# Mutating an antibody Fv against a plasmid stabilization protein

The target is a plasmid stabilization system protein from Flavobacteriaceae.

Target sequence: MEIIWTRSARLTYIEVLENLKKRWTKKEMKNFNNLTNQLLEKIKNKQVTHPFANDKIGIRKGIVHKNVSLFYQEDRVNNKIYLVTFFNNRMNPKSLKKLLK

Starting Fv, numbered sequentially along each chain: VH: EVQLQESGPSLVKPSQTLSLTCSVTGDSITNHFWSWIRKFPGNKLEYMGYIDLSGSTDYHPSLKSRISITRDTSKNQYYLQLNSVTTEDTATYYCARLTYGYWGQGTSVTVSS VL: DIVLTQSPATLSVTPGDSVSLSCRASQSVLLLLHWYQQKSHESPRLLIKYEDQRESGIPSRFSGSGSGTDFTLSINSVETEDFGMYFCQQIFDFSLTFGGGTKLEIK

All structures and binding effects described here are predicted by computation, not measured in a laboratory.

1. What does VL L31I do in CDR-L1? Predicted binding improves. The leucine packs against target W5 and R10, and isoleucine keeps both while also reaching I14. Next door, VL L30 gains contact with target W5. Branching closer to the backbone seems to fit this largely nonpolar patch better. This design becomes the parent, the running best on which the next trial builds.

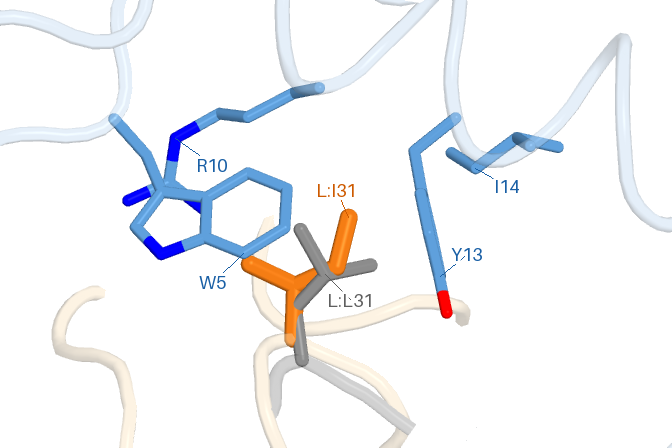
VL L31I beside target W5, R10, Y13 and I14, with the old side chain in gray, the new one in orange and target residues in blue. Here and below, any dashes link polar atoms that lie close in one sampled model; only those that persist from model to model count as bonds in the text.

2. How does VL E51A + Q53I + F92Y fare? It outperforms the parent in silico, and all three mutations are kept. In CDR-L2, alanine gives up a salt bridge to target R10, while isoleucine, like the glutamine before it, only grazes target R7, L11 and I14. In CDR-L3, tyrosine preserves the ring's packing against target N33, N34 and N37 and adds hydrogen bonds there. A hydroxyl is a natural partner for asparagines, but this trial cannot assign the gain to any one mutation.

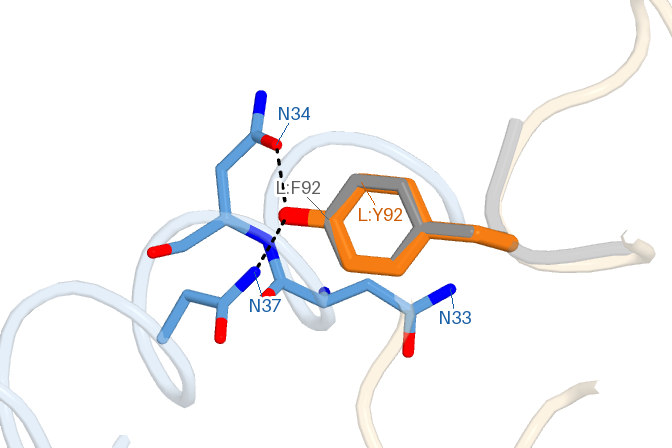
VL F92Y beside target N33, N34 and N37.

3. What comes of VH L53Y + VL Y92F + VL F94I? Predicted binding is essentially unchanged, so the parent stays. VH position 53, in CDR-H2, makes no steady contact with either side chain. In CDR-L3, phenylalanine drops the tyrosine's extra hydrogen bonds, and isoleucine keeps target K26 but loses M29. Those contacts may be dispensable, unless opposing effects cancel.

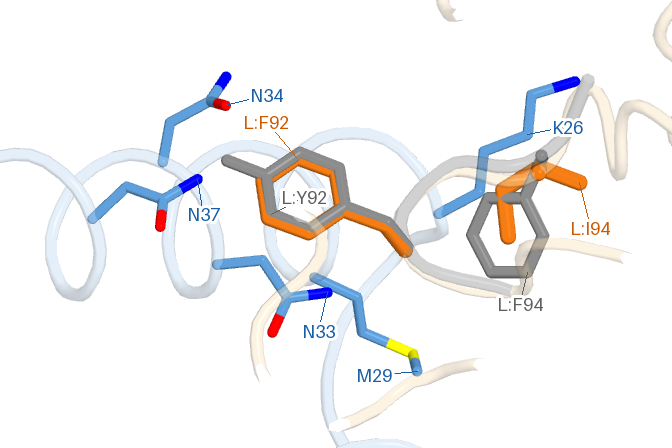
VL Y92F and F94I with target K26, M29, N33, N34 and N37.

4. What happens with VL L30V in CDR-L1? Predicted affinity falls, and leucine stays. It spans target W5, Y13, N33, T36 and N37, whereas the shorter valine misses N33 and T36. Neighboring VL I31 and L32 lose their packing on target I14 and L17 respectively, and VH Y50 loses its hydrogen bond to target K26. Leucine's reach probably helps seat the loop.

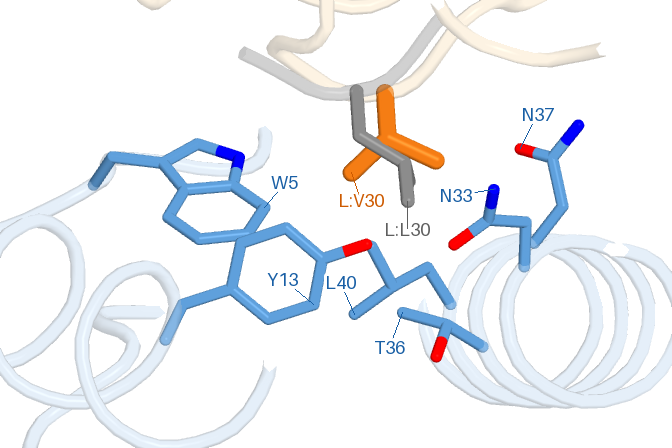
VL L30V among target W5, Y13, N33, T36, N37 and L40.

5. Does VL E55V alter the picture? Predicted affinity holds about level, and the mutation is not kept. Neither glutamate nor valine at this CDR-L2 position steadily touches the target, which may be why removing the charge matters so little.

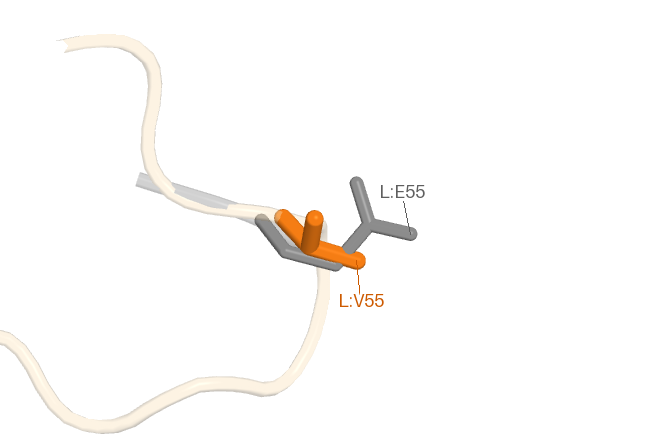
VL E55V, with no target residue near enough to draw.

6. What is the effect of VH Y50F + VL L32F + VL Y50K? The modelled interface deteriorates sharply, and the parent stands. In the parent, VH Y50 hydrogen bonds to target K26, VL L32 lies against target Y13 and L17, and VL Y50 packs against target I14 while hydrogen bonding to E18. The variant cannot be placed reliably on the target, so there are no new contacts to explain the result. Lost hydroxyls or crowding by the larger VL F32 are possible causes.

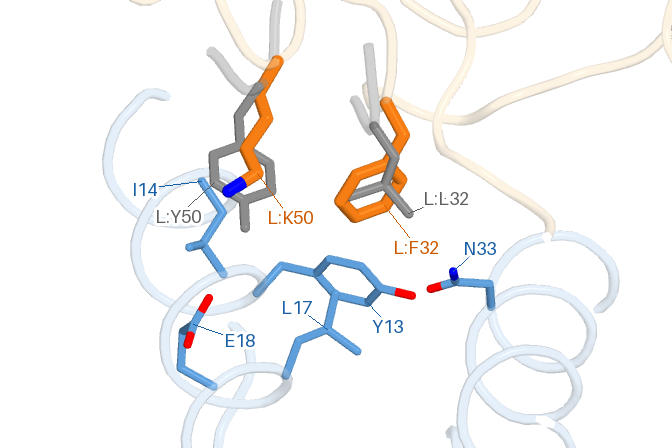
VL L32F and Y50K with target Y13, I14, L17, E18 and N33.

7. How does VL L30G compare with the parent? It is predicted to bind far more weakly and is dropped. Leucine's broad packing shrinks to a faint touch on target W5. Hydrogen bonds also disappear between the VL S28 backbone and target N37, VL Y92 and the target N34 backbone, and VH Y50 and target K26. Glycine likely leaves a cavity and loosens the loop.

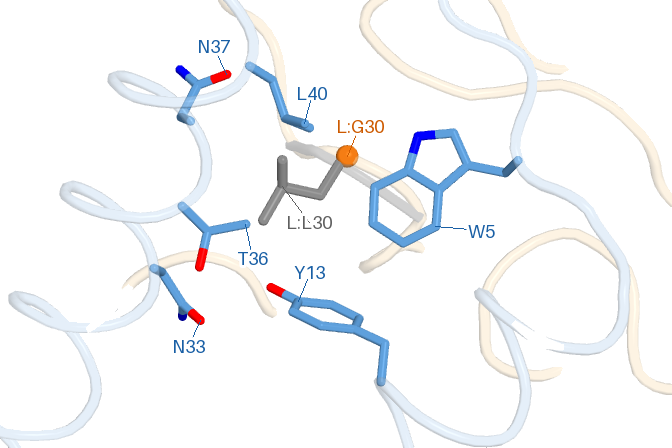
VL L30G among target W5, Y13, N33, T36, N37 and L40.

8. Where does VL Y50R + Y92S + F94L lead? Predicted binding is greatly reduced, so the parent remains. Arginine still rests on target I14 but lacks the hydrogen bond to E18, despite their opposite charges. Serine retains only the backbone hydrogen bond to target N33, and leucine contacts target K30 in place of K26 and M29. VL L32 also loses target Y13, and VH Y50 its bond to target K26. Removing so much aromatic surface is plausibly costly, though each mutation's share is unknown.

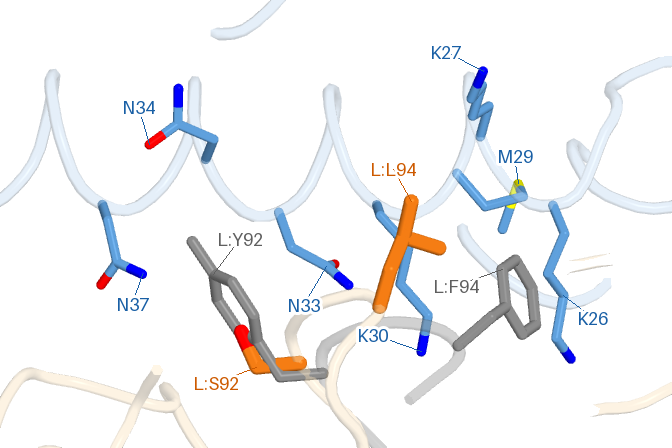
VL Y92S and F94L with target K26, M29, K30, N33, N34 and N37.

9. What does VH L53R do in CDR-H2? Predicted affinity rises, making this the new parent. Leucine has no steady target contact, arginine only brushes target K21, and VH Y50 loses its hydrogen bond to target K26. These contacts do not explain the gain.

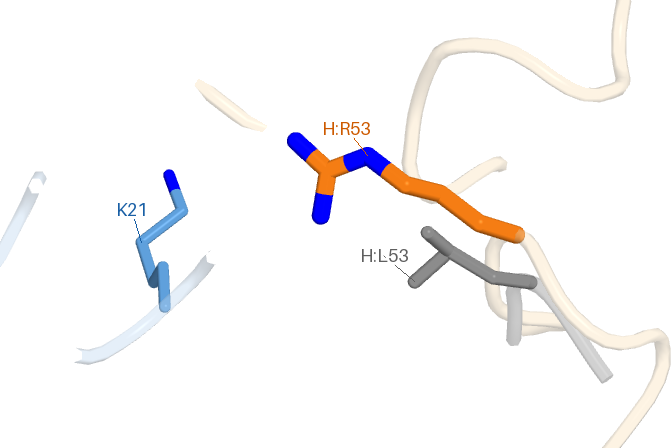
VH L53R near target K21.

10. What about VL Y92F on its own? Predicted binding is about the same, and tyrosine stays. Phenylalanine keeps the packing on target N33, N34 and N37 and the backbone hydrogen bond to N33, but loses tyrosine's other hydrogen bonds. Meanwhile, VH R53 gains a bond to the backbone of target K21. Together with trial 3, this suggests that the hydroxyl adds little.

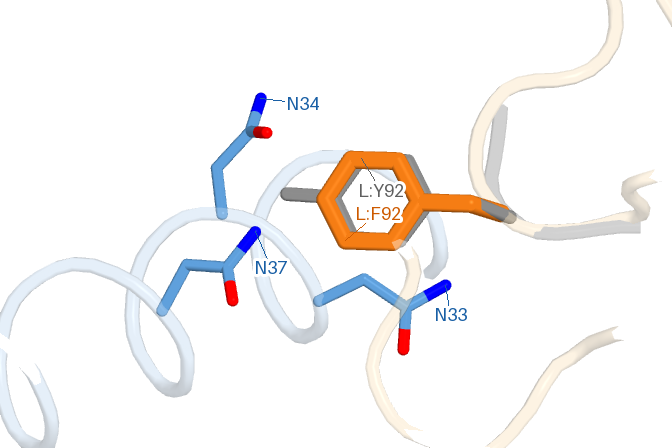
VL Y92F beside target N33, N34 and N37.

11. How does VH F33Y + VH T99S + VL F94T perform? The modelled interface improves, and all three mutations join the parent. In CDR-H1, tyrosine packs against target K26, where phenylalanine had no steady contact. VH position 99, in CDR-H3, has no lasting contact before or after. VL T94 keeps target K26 and releases M29. A ring against lysine's long side chain could help, but its contribution is not isolated.

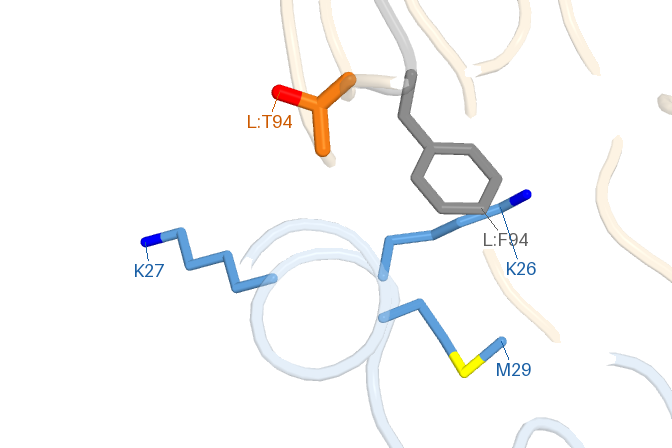
VL F94T beside target K26, K27 and M29.

12. What does VL L30V do in this newer parent? It again underperforms in silico and is set aside. Valine holds target W5, Y13 and T36 but loses N33 and N37, while VL L32 loses target L17. New packing by VL I31 on target Y13 and VL I53 on target I14 apparently fails to compensate for the shorter side chain.

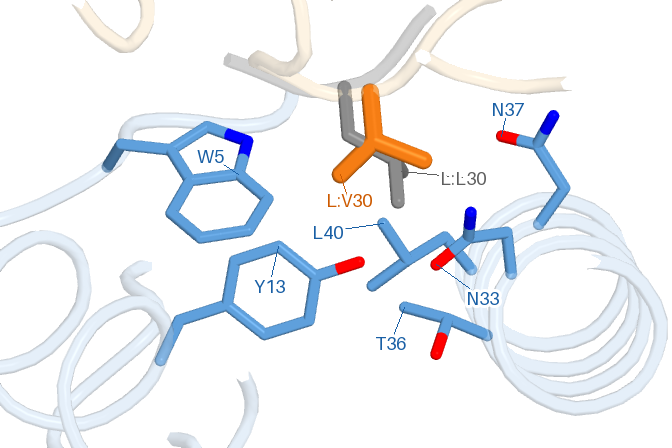
VL L30V with target W5, Y13, N33, T36, N37 and L40.

13. What follows from VL S28Y in CDR-L1? Predicted affinity hardly moves, so serine stays. Its backbone and side-chain hydrogen bonds to target N37 give way to tyrosine's packing on N37 and a hydrogen bond to target W5. VL Y92 also loses its packing on target N37 and its bond to the N34 backbone. The gains and losses seem to balance.

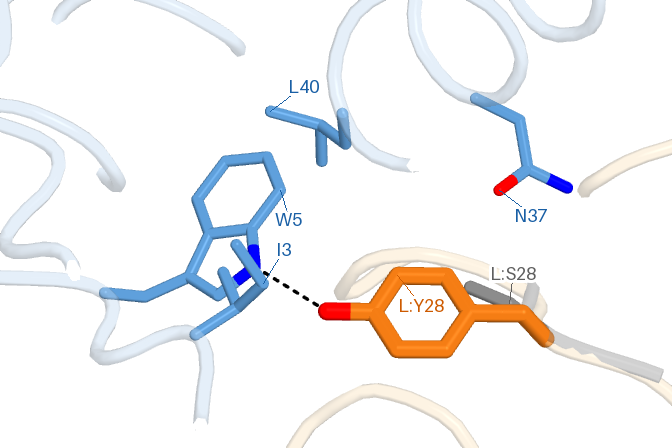
VL S28Y near target I3, W5, N37 and L40.

14. How does the design respond to VL Y92D? It is predicted to bind more weakly, and the parent is retained. Aspartate hydrogen bonds to target N33 through both backbone and side chain, but the ring's packing and the bonds to target N34 and N37 are gone. Since phenylalanine is tolerated here, the likelier cost is lost packing or the added charge.

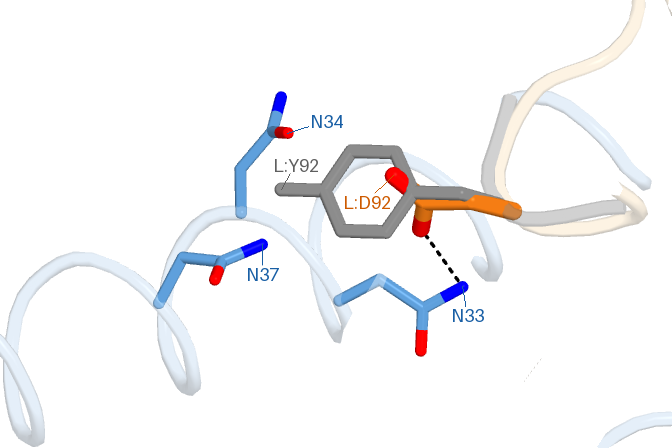
VL Y92D beside target N33, N34 and N37.

15. What results from VH L98S + VL I31T + VL Y50H? Predicted affinity falls steeply, and none of the mutations is kept. In the parent, VH L98 in CDR-H3 only skims target K26, VL I31 packs against target W5, R10 and I14, and VL Y50 engages target I14 and E18. No dependable bound structure emerges for the variant. Smaller, more polar side chains may weaken the packing, but there are no contacts to confirm this.

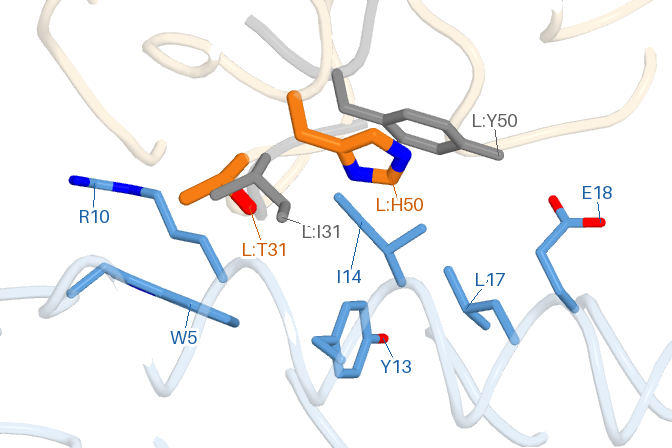
VL I31T and Y50H with target W5, R10, Y13, I14, L17 and E18.

The best design overall comes from trial 11. It carries VH F33Y + L53R + T99S and VL L31I + E51A + Q53I + F92Y + F94T. Its interface is modelled with confidence, and it far outperforms the starting Fv in silico.

Final sequence: VH: EVQLQESGPSLVKPSQTLSLTCSVTGDSITNHYWSWIRKFPGNKLEYMGYIDRSGSTDYHPSLKSRISITRDTSKNQYYLQLNSVTTEDTATYYCARLSYGYWGQGTSVTVSS VL: DIVLTQSPATLSVTPGDSVSLSCRASQSVLILLHWYQQKSHESPRLLIKYADIRESGIPSRFSGSGSGTDFTLSINSVETEDFGMYFCQQIYDTSLTFGGGTKLEIK

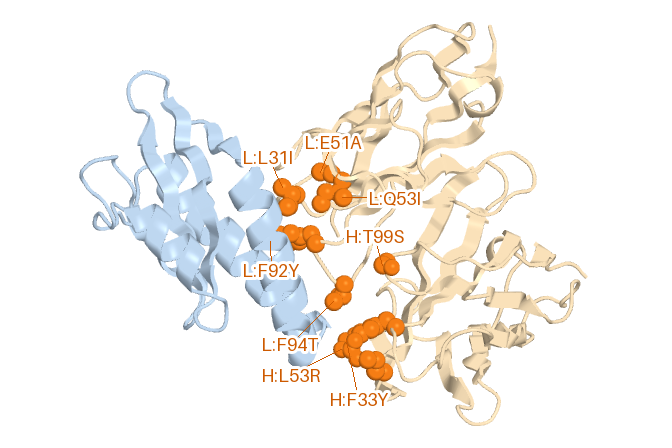
The whole final complex, with the target in pale blue, the binder in pale orange and side chains that differ from the start as orange spheres.

The predictions favor an interface carried mainly by VL, with aliphatic CDR-L1 side chains against target W5, Y13, I14 and L17. Leucine is preferred at VL 30, where it also reaches target N33, T36 and N37, and isoleucine beats leucine at VL 31. VL 92 favors an aromatic ring over target N33, N34 and N37, with tyrosine and phenylalanine about equal.

Around this core, VL L32 lies against target Y13, L17 and N33, VL Y50 engages target I14 and E18, and VL D52, never varied, forms salt bridges with target R7 and R10. VH Y33, VH Y50 and VL T94 gather around target K26. Arginine is favored at VH 53 for reasons that remain unclear.

The predictions argue against shortening VL L30 or replacing the VL 92 ring with aspartate. They also suggest caution at VL Y50: every variant that replaces it has much lower predicted affinity, though each carries other mutations too.